Biochemist: How does a small protein hold on to a surface that mixes acidic loops, arginines and hydrophobic side chains? That is the problem posed by this site on a DUF1993 domain-containing protein from Pseudomonadota.

The target sequence is: MSLTMHQAAIPALTRGLNSLSAILAKAAAHAEARNIDPQVFLQARLAPDMFPLLRQAQIACDLAKGCAARLAGQEVPSYADDEIGFDDLQARIAKTLALVAGVTPAQLEGSEDRAVTLKVRGEEITFSGLGYLRNFALPNFYFHLTTAYAILRHNGLELGKPDYLGGAPASLAE

The starting minibinder, 77 residues long, is: GVKTEEELIAAEEEIEMLRDILRKMVSKGARTSKDLRIRRLYQRLKARHKALIEQSRAFEDENPEFGDGPEDPLFRN

Predicted complex (target, then binder):
């Protein structure tokens, strides 16, 4: 049995989104327990020219949403970037999870050859669905998940690789 | 709503002002305040903020020369 596009994309996106939700829940709990203004974490960044945590989470959601919709041959819905607090980000993650998890194996059949066109720095670039998934969507999704993780770890949260990888150890084999 | 470049500029300024106000309100616990009046004010301002963002995006979709494009963040870190 060969790997399907659905198997390659959807479990990875849903697992990553669930890990992001859990990591952000820990950040919110950490701030609340210590009477730290949640904006301290939400506006934290690794460098002055990098996006803050809030934007990292928004972009991770947008990458997962875009990946699922584009591979399914559907228009990508627009989510307003109106989040202020951690609860807003959880709502965005939940909405994104619903879209991603709703994509069926049938909807992704043949998507490895489906043309995906993005505007990149003012130029249109067309990928195959496989090229888009392998070279753009998943690496970029993991980049922003890891950056969100790193911002919080750098700021003292007790996070580790189990938080990033997500789930119980047995679920990693699935 | 937002139908002209001048209205877009005004909307973008109000969006940033509301974002700052909402951040301060969240910092002071307004979203979960036991005072119903404070929670209602937060909800009203949040709804206004969201509506302005949606109106500005709708205008930029119809007038791409003014838009920044939502995919720009997907290539920035």
């Amino acid at each position: 049995m060969s790997l399907t596009m659905h198997q390659a994309a959807i479990p990875a996106l849903t697992r990553g989104l669930n890990s992001l939700s859990a990591i952000l829940a820990k950040a919110a709990a950490h701030a609340e327990a210590r009477n730290i203004d949640p904006q301290v974490f939400l506006q934290a960044r690794l460098a002055p020219d990098m996006f803050p945590l809030l934007r990292q989470a928004q972009i991770a959601c947008d990458l997962a949403k875009g990946c699922a919709a584009r591979l399914a041959g559907q228009e990508v819905p627009s989510y307003a970037d109106d989040e202020i607090g951690f609860d807003d980000l959880q709502a965005r993650i939940a909405k994104t999870l619903a879209l991603v998890a709703g994509v069926t194996p049938a909807q992704l059949e043949g998507s490895e050859d489906r043309a995906v066109t993005l505007k990149v720095r003012g130029e249109e670039i067309t990928f195959s669905g496989l090229g888009y998934l392998r070279n753009f969507a998943l690496p970029n999704f993991y980049f922003h998940l890891t950056t969100a993780y790193a911002i919080l770890r750098h700021n003292g949260l007790e996070l580790g690789k189990p938080d990033y990888l997500g789930g119980a150890p047995a679920s990693l084999a699935e | 709503g937002v139908k002209t470049e001048e209205e877009l500029i005004a909307a973008e300024e109000e969006i940033e002002m509301l974002r700052d106000i909402l951040r301060k309100m969240v910092s002071k616990g307004a979203r979960t305040s036991k005072d119903l009046r404070i929670r209602r004010l937060y909800q009203r301002l949040k709804a206004r903020h969201k509506a302005l963002i949606e109106q500005s995006r709708a205008f930029e979709d119809e007038n791409p020369e003014f838009g920044d494009g939502p995919e720009d963040p997907l290539f920035r870190n």

Structural biologist: It has to cover nonpolar surface without stranding the charged and polar groups nearby. The binder's first two helices lie against the target around Asp82 and Ile84, while its third helix and tail reach Phe51, Val120 and Phe136. All structures and binding changes here are computed predictions, not lab measurements.

Biochemist: What does L22F do in the binder's first helix?

Structural biologist: It is predicted to destabilize the complex. Leu22 rests against the target's Ile84, but the variant cannot be placed reliably on the target, so its contacts are unknown. The rigid ring may fit poorly where leucine sits.

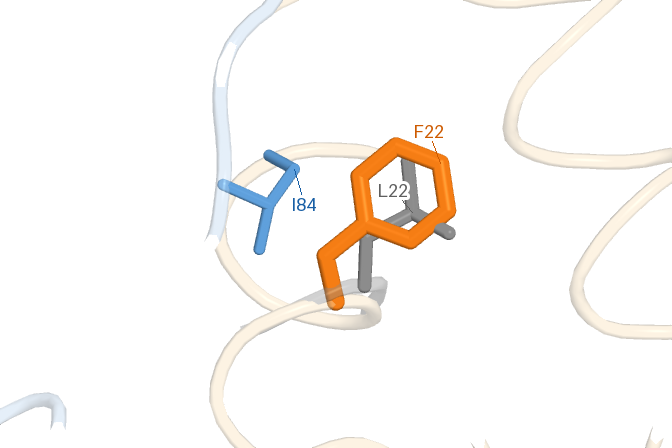
L22F laid onto the earlier design's pose, with the old side chain in gray, the new one in orange and target Ile84 in blue. Dashes in these pictures mark polar contacts in a single prediction; the text goes by what most predictions agree on, which may be fewer bonds.

Biochemist: And F75V, in the third helix?

Structural biologist: That variant is a poorer predicted binder than the start. Phe75 lies against target Val120 and Phe136. No dependable arrangement emerges with valine, so I can only infer that it is too short to cover this hydrophobic patch.

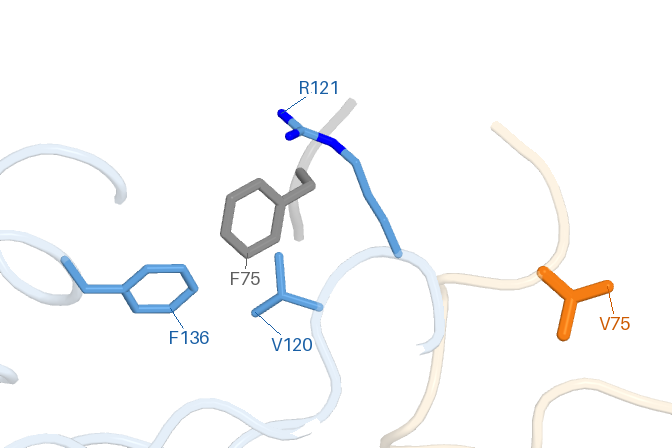
F75V laid onto the earlier design's pose, beside target Val120, Arg121 and Phe136.

Biochemist: What about R23Y+K50Y+P73H, one edit in each helix?

Structural biologist: It ranks worse, so the start remains the best design so far. There, Arg23 touches target Gln39, Lys50 forms a salt bridge with target Asp82, and Pro73 nestles against target Phe51, Arg55 and Ile59. How the variant sits is uncertain, and no single edit can be blamed.

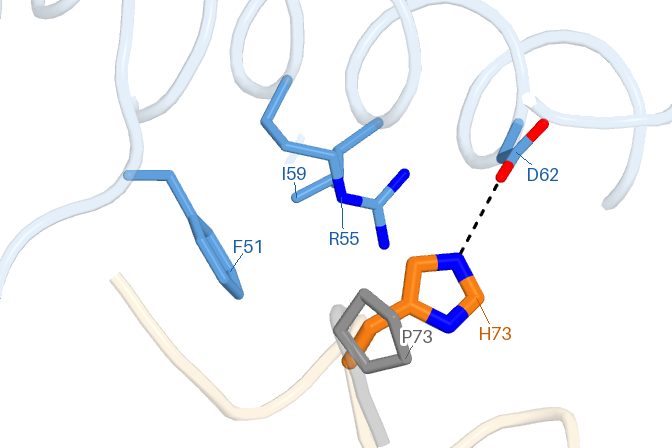
P73H with target Phe51, Arg55, Ile59 and Asp62.

Biochemist: How does V26Y fare, in the first helix?

Structural biologist: The modelled interaction gets far stronger. Val26 reaches only the target's Ile84. Tyrosine keeps that contact, extends to Pro38, Gln39 and Gly85, and hydrogen-bonds to the backbone of Phe86. The gain probably comes from a ring broad enough to span a target helix and loop, tipped by a hydroxyl that finds a partner. Tyr26 is carried forward.

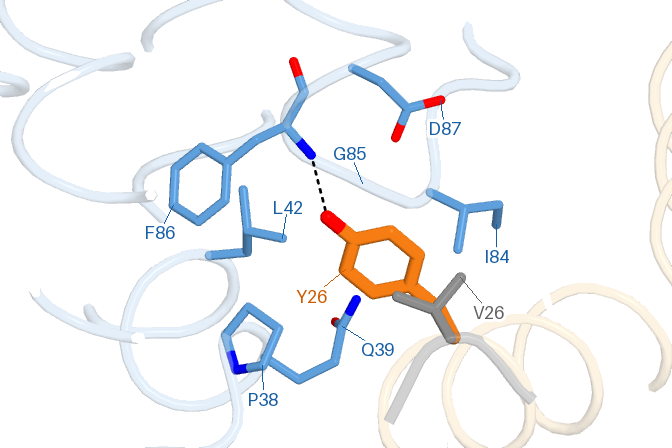
V26Y with target Pro38, Gln39, Ile84, Gly85 and Phe86.

Biochemist: On that background, what comes of R31Y+Y42L+F75W?

Structural biologist: The combination is predicted to be damaging. In a binder loop, Tyr31 still touches target Asp87 but lacks the salt bridge that arginine makes. Tyr42, in the second helix, only grazes target Ile84, and leucine there has no consistent partner. Trp75 meets target Val120 and Phe136 as phenylalanine does. The lost charge pair is a plausible cause, though it is not isolated.

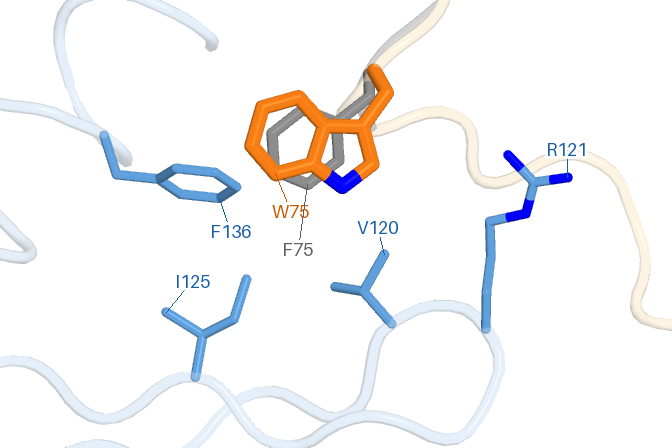
F75W with target Val120, Arg121, Ile125 and Phe136.

Biochemist: What happens with P73V, in the third helix?

Structural biologist: It is predicted to stabilize the complex. In the best design so far, Pro73 touches only the target's Phe51, whereas valine also reaches Ile59. Nearby, binder Glu71 gains a salt bridge to target Arg70, contact with Leu118 and a hydrogen bond to the Lys119 backbone, although binder Arg57 loses its hydrogen bond to target Ser78. Valine may suit the nonpolar surface while freeing the backbone from proline's constraint. The edit stays.

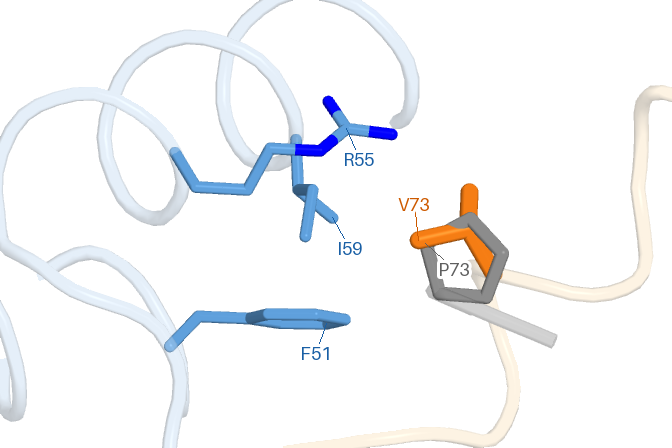
P73V with target Phe51, Arg55 and Ile59.

Biochemist: How does R23Y+H49Y+E71L compare?

Structural biologist: It is a poorer predicted binder. Tyr23 keeps arginine's contacts with target Gln39 and Gln43, Tyr49 in the second helix keeps histidine's with target Asp82, and both add Ile84. Leu71 still leans on target Leu118 but gives up the Arg70 salt bridge and the bond to the Lys119 backbone. Those polar losses may outweigh the added packing, but the edits' effects cannot be separated.

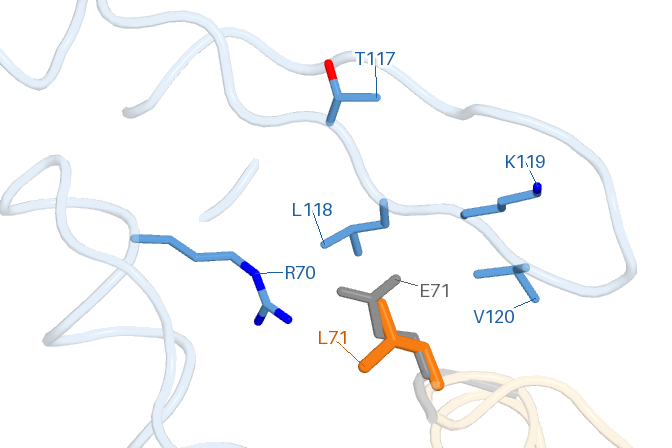
E71L with target Arg70, Leu118, Lys119 and Val120.

Biochemist: And H49N+E71N+D72A?

Structural biologist: Together they are predicted to be advantageous, and all are kept. Asn49 lets go of target Asp82. Asn71 trades the salt bridge to target Arg70 for a hydrogen bond and loses Leu118, but still bonds to the Lys119 backbone. Asp72 lies against target Arg121 and bonds to its backbone, while Ala72 merely brushes Val120 and Arg121.

Elsewhere, binder Asp68 now packs against Arg121 and forms a salt bridge with it, and binder Arg19 hydrogen-bonds to the backbone of target Asp81. This rearrangement may more than repay the local losses, though no one edit can take the credit.

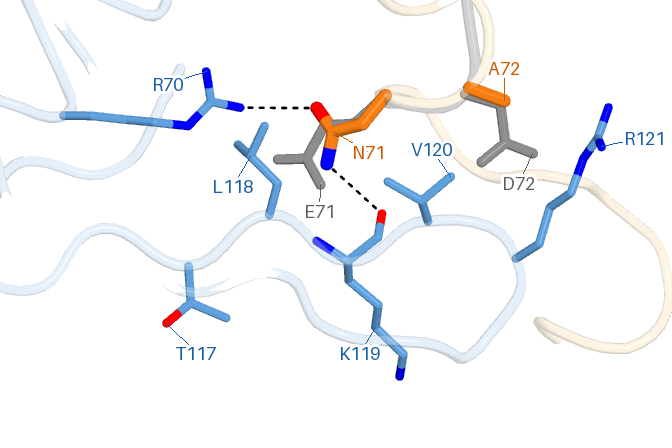
E71N+D72A with target Arg70, Leu118, Lys119, Val120 and Arg121.

Biochemist: What does R76V do in the binder's tail?

Structural biologist: The modelled interaction gets weaker. Both arginine and valine lie against the target's Phe51, so the contacts do not explain the difference. Arg76 stays.

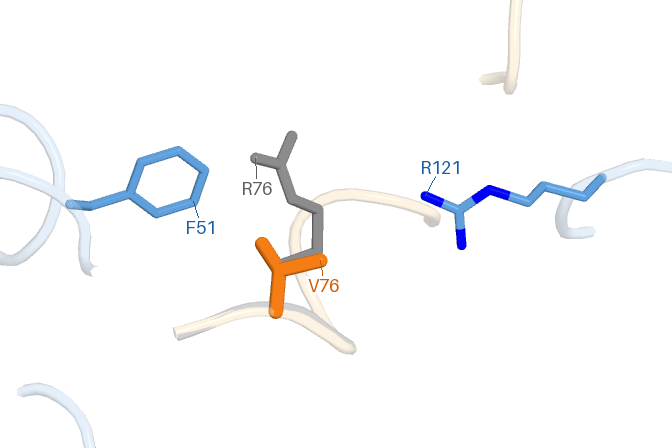
R76V with target Phe51 and Arg121.

Biochemist: What is the effect of F75Y?

Structural biologist: It ranks worse than the best design so far. Phe75 now touches target Ile125 as well as Val120 and Phe136, and tyrosine loses Ile125. Binder Arg57 gains a salt bridge to target Asp81, apparently without making up the difference. A hydroxyl is costly to bury without a partner, and it may shift the ring within this hydrophobic patch.

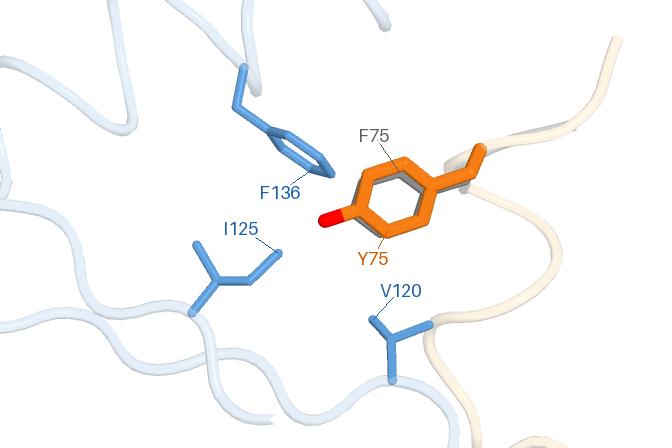
F75Y with target Val120, Ile125 and Phe136.

Biochemist: And K50N, in the second helix?

Structural biologist: It is predicted to destabilize the complex greatly. Lys50 rests on target Asp82, in this design without a salt bridge, and asparagine does likewise. The variant even gains a salt bridge from binder Arg57 to target Asp81 and contact between binder Asn71 and target Leu118. The contacts therefore don't account for the drop. My inference is that positive charge matters beside this acidic loop, even without a direct pairing.

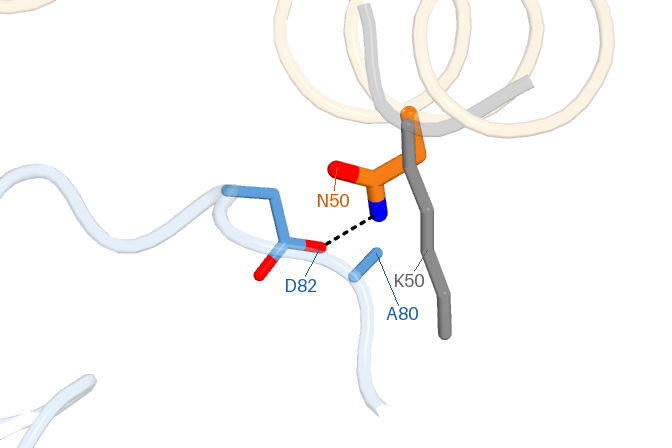
K50N with target Ala80 and Asp82.

Biochemist: Where does R23E+D68T+F75Y land?

Structural biologist: It is a far poorer predicted binder. Glu23 still touches target Gln39 and hydrogen-bonds to Gln43, but reverses the charge. Thr68, in a binder loop, loses both the packing and the salt bridge with target Arg121. Tyr75 again misses target Ile125, this time touching Arg121. Binder Asn71 also swaps its bond to the target's Lys119 backbone for contact with Leu118, and binder Val73 leaves target Phe51. F75Y is unfavorable alone, so the larger drop suggests an added cost from one or both of the other edits.

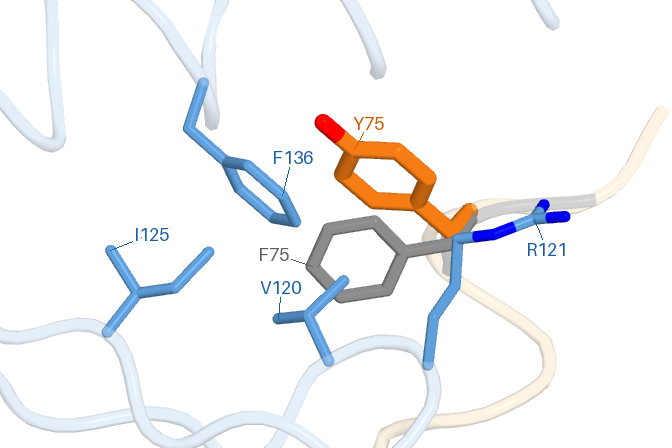
F75Y with target Val120, Arg121, Ile125 and Phe136.

Biochemist: What about N71R?

Structural biologist: The modelled interaction gets much weaker. Asn71's hydrogen bonds to target Arg70 and the Lys119 backbone disappear, and the new arginine puts its positive charge close to Arg70. Repulsion and the lost bonds probably outweigh the salt bridge that appears between binder Arg57 and target Asp81.

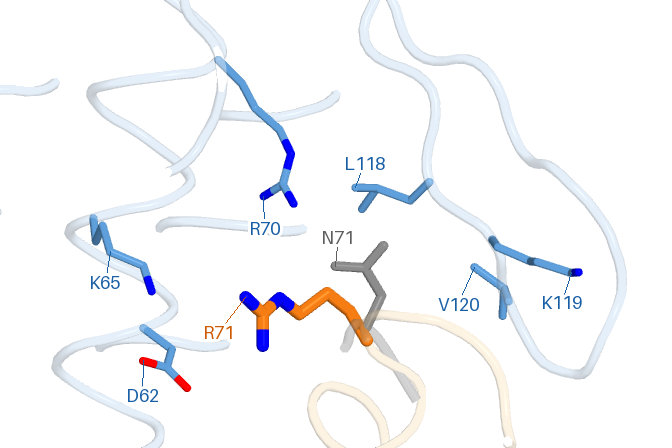
N71R with target Asp62, Lys65, Arg70, Leu118 and Lys119.

Biochemist: How does A72S fare?

Structural biologist: It is predicted to be tolerated, ranking about the same, so Ala72 stays. Either side chain only skims target Val120 and Arg121. Binder Asp68 loses its salt bridge to Arg121, which suggests that this pair is not essential by itself.

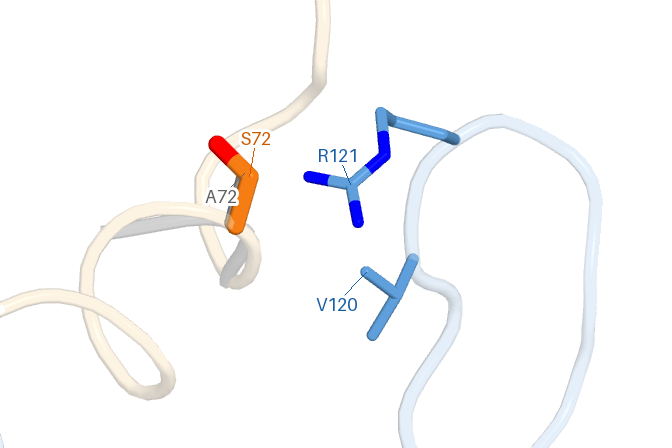
A72S with target Val120 and Arg121.

Biochemist: And K50Y+V73D+R76Y?

Structural biologist: That set is predicted to be damaging. Tyr50 touches target Ala80 instead of Asp82. Asp73 retains target Phe51 and Ile59 and adds a salt bridge to Arg55, while Tyr76 keeps Phe51 and adds packing and a hydrogen bond with target Arg121. Binder Asp68 stops packing against Arg121, and binder Arg57 meets target Ser78. Removing lysine's charge or placing a carboxylate on nonpolar surface could outweigh the new bonds, but this variant isolates neither.

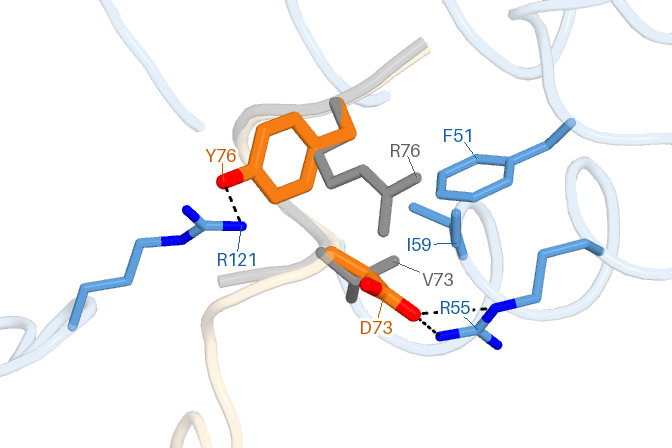
V73D+R76Y with target Phe51, Arg55, Ile59 and Arg121.

Biochemist: Which design comes out best overall?

Structural biologist: The one carrying V26Y+H49N+E71N+D72A+P73V. It is a far better predicted binder than the start, and its interface is modelled with confidence.

Its sequence is: GVKTEEELIAAEEEIEMLRDILRKMYSKGARTSKDLRIRRLYQRLKARNKALIEQSRAFEDENPEFGDGPNAVLFRN

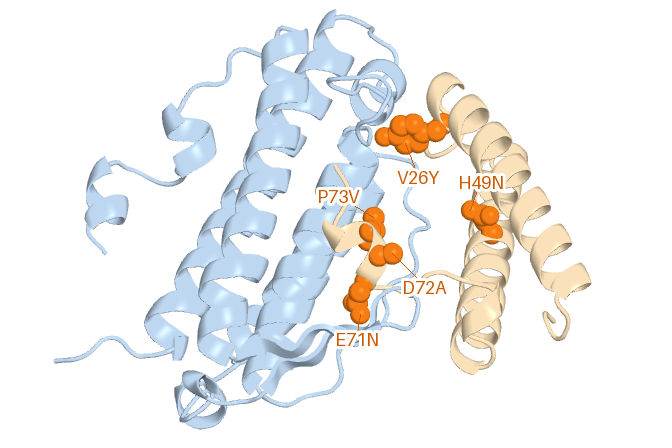
The whole final complex, with the target in pale blue, the binder in pale orange and the side chains that differ from the start as orange spheres.

Biochemist: So what does this target want from a binder?

Structural biologist: The predictions favor two well-fitted hydrophobic regions with polar support. In one, binder Leu22 and Tyr26 cover target Ile84, and the tyrosine also bonds to the Phe86 backbone. Positive binder side chains face the acidic residues around them: Lys50 by Asp82 and, on less direct evidence, Arg31 by Asp87 and Lys46 by Asp88.

In the other, the predictions favor a compact nonpolar valine at binder position 73, against target Phe51 and Ile59, and phenylalanine at 75, against Val120, Ile125 and Phe136. Binder position 71 suits a hydrogen-bonding partner for target Arg70 and the Lys119 backbone, 72 accepts alanine or serine, and 76 does better with arginine than valine. Binder Leu74 and Asn77 add packing and backbone hydrogen bonds, though no variant tests them.

On the binder, the predictions argue against phenylalanine at 22, losing lysine at 50, arginine at 71, and a smaller or more polar side chain at 75. They also caution against judging by added contacts alone, since several variants gain some and still rank worse.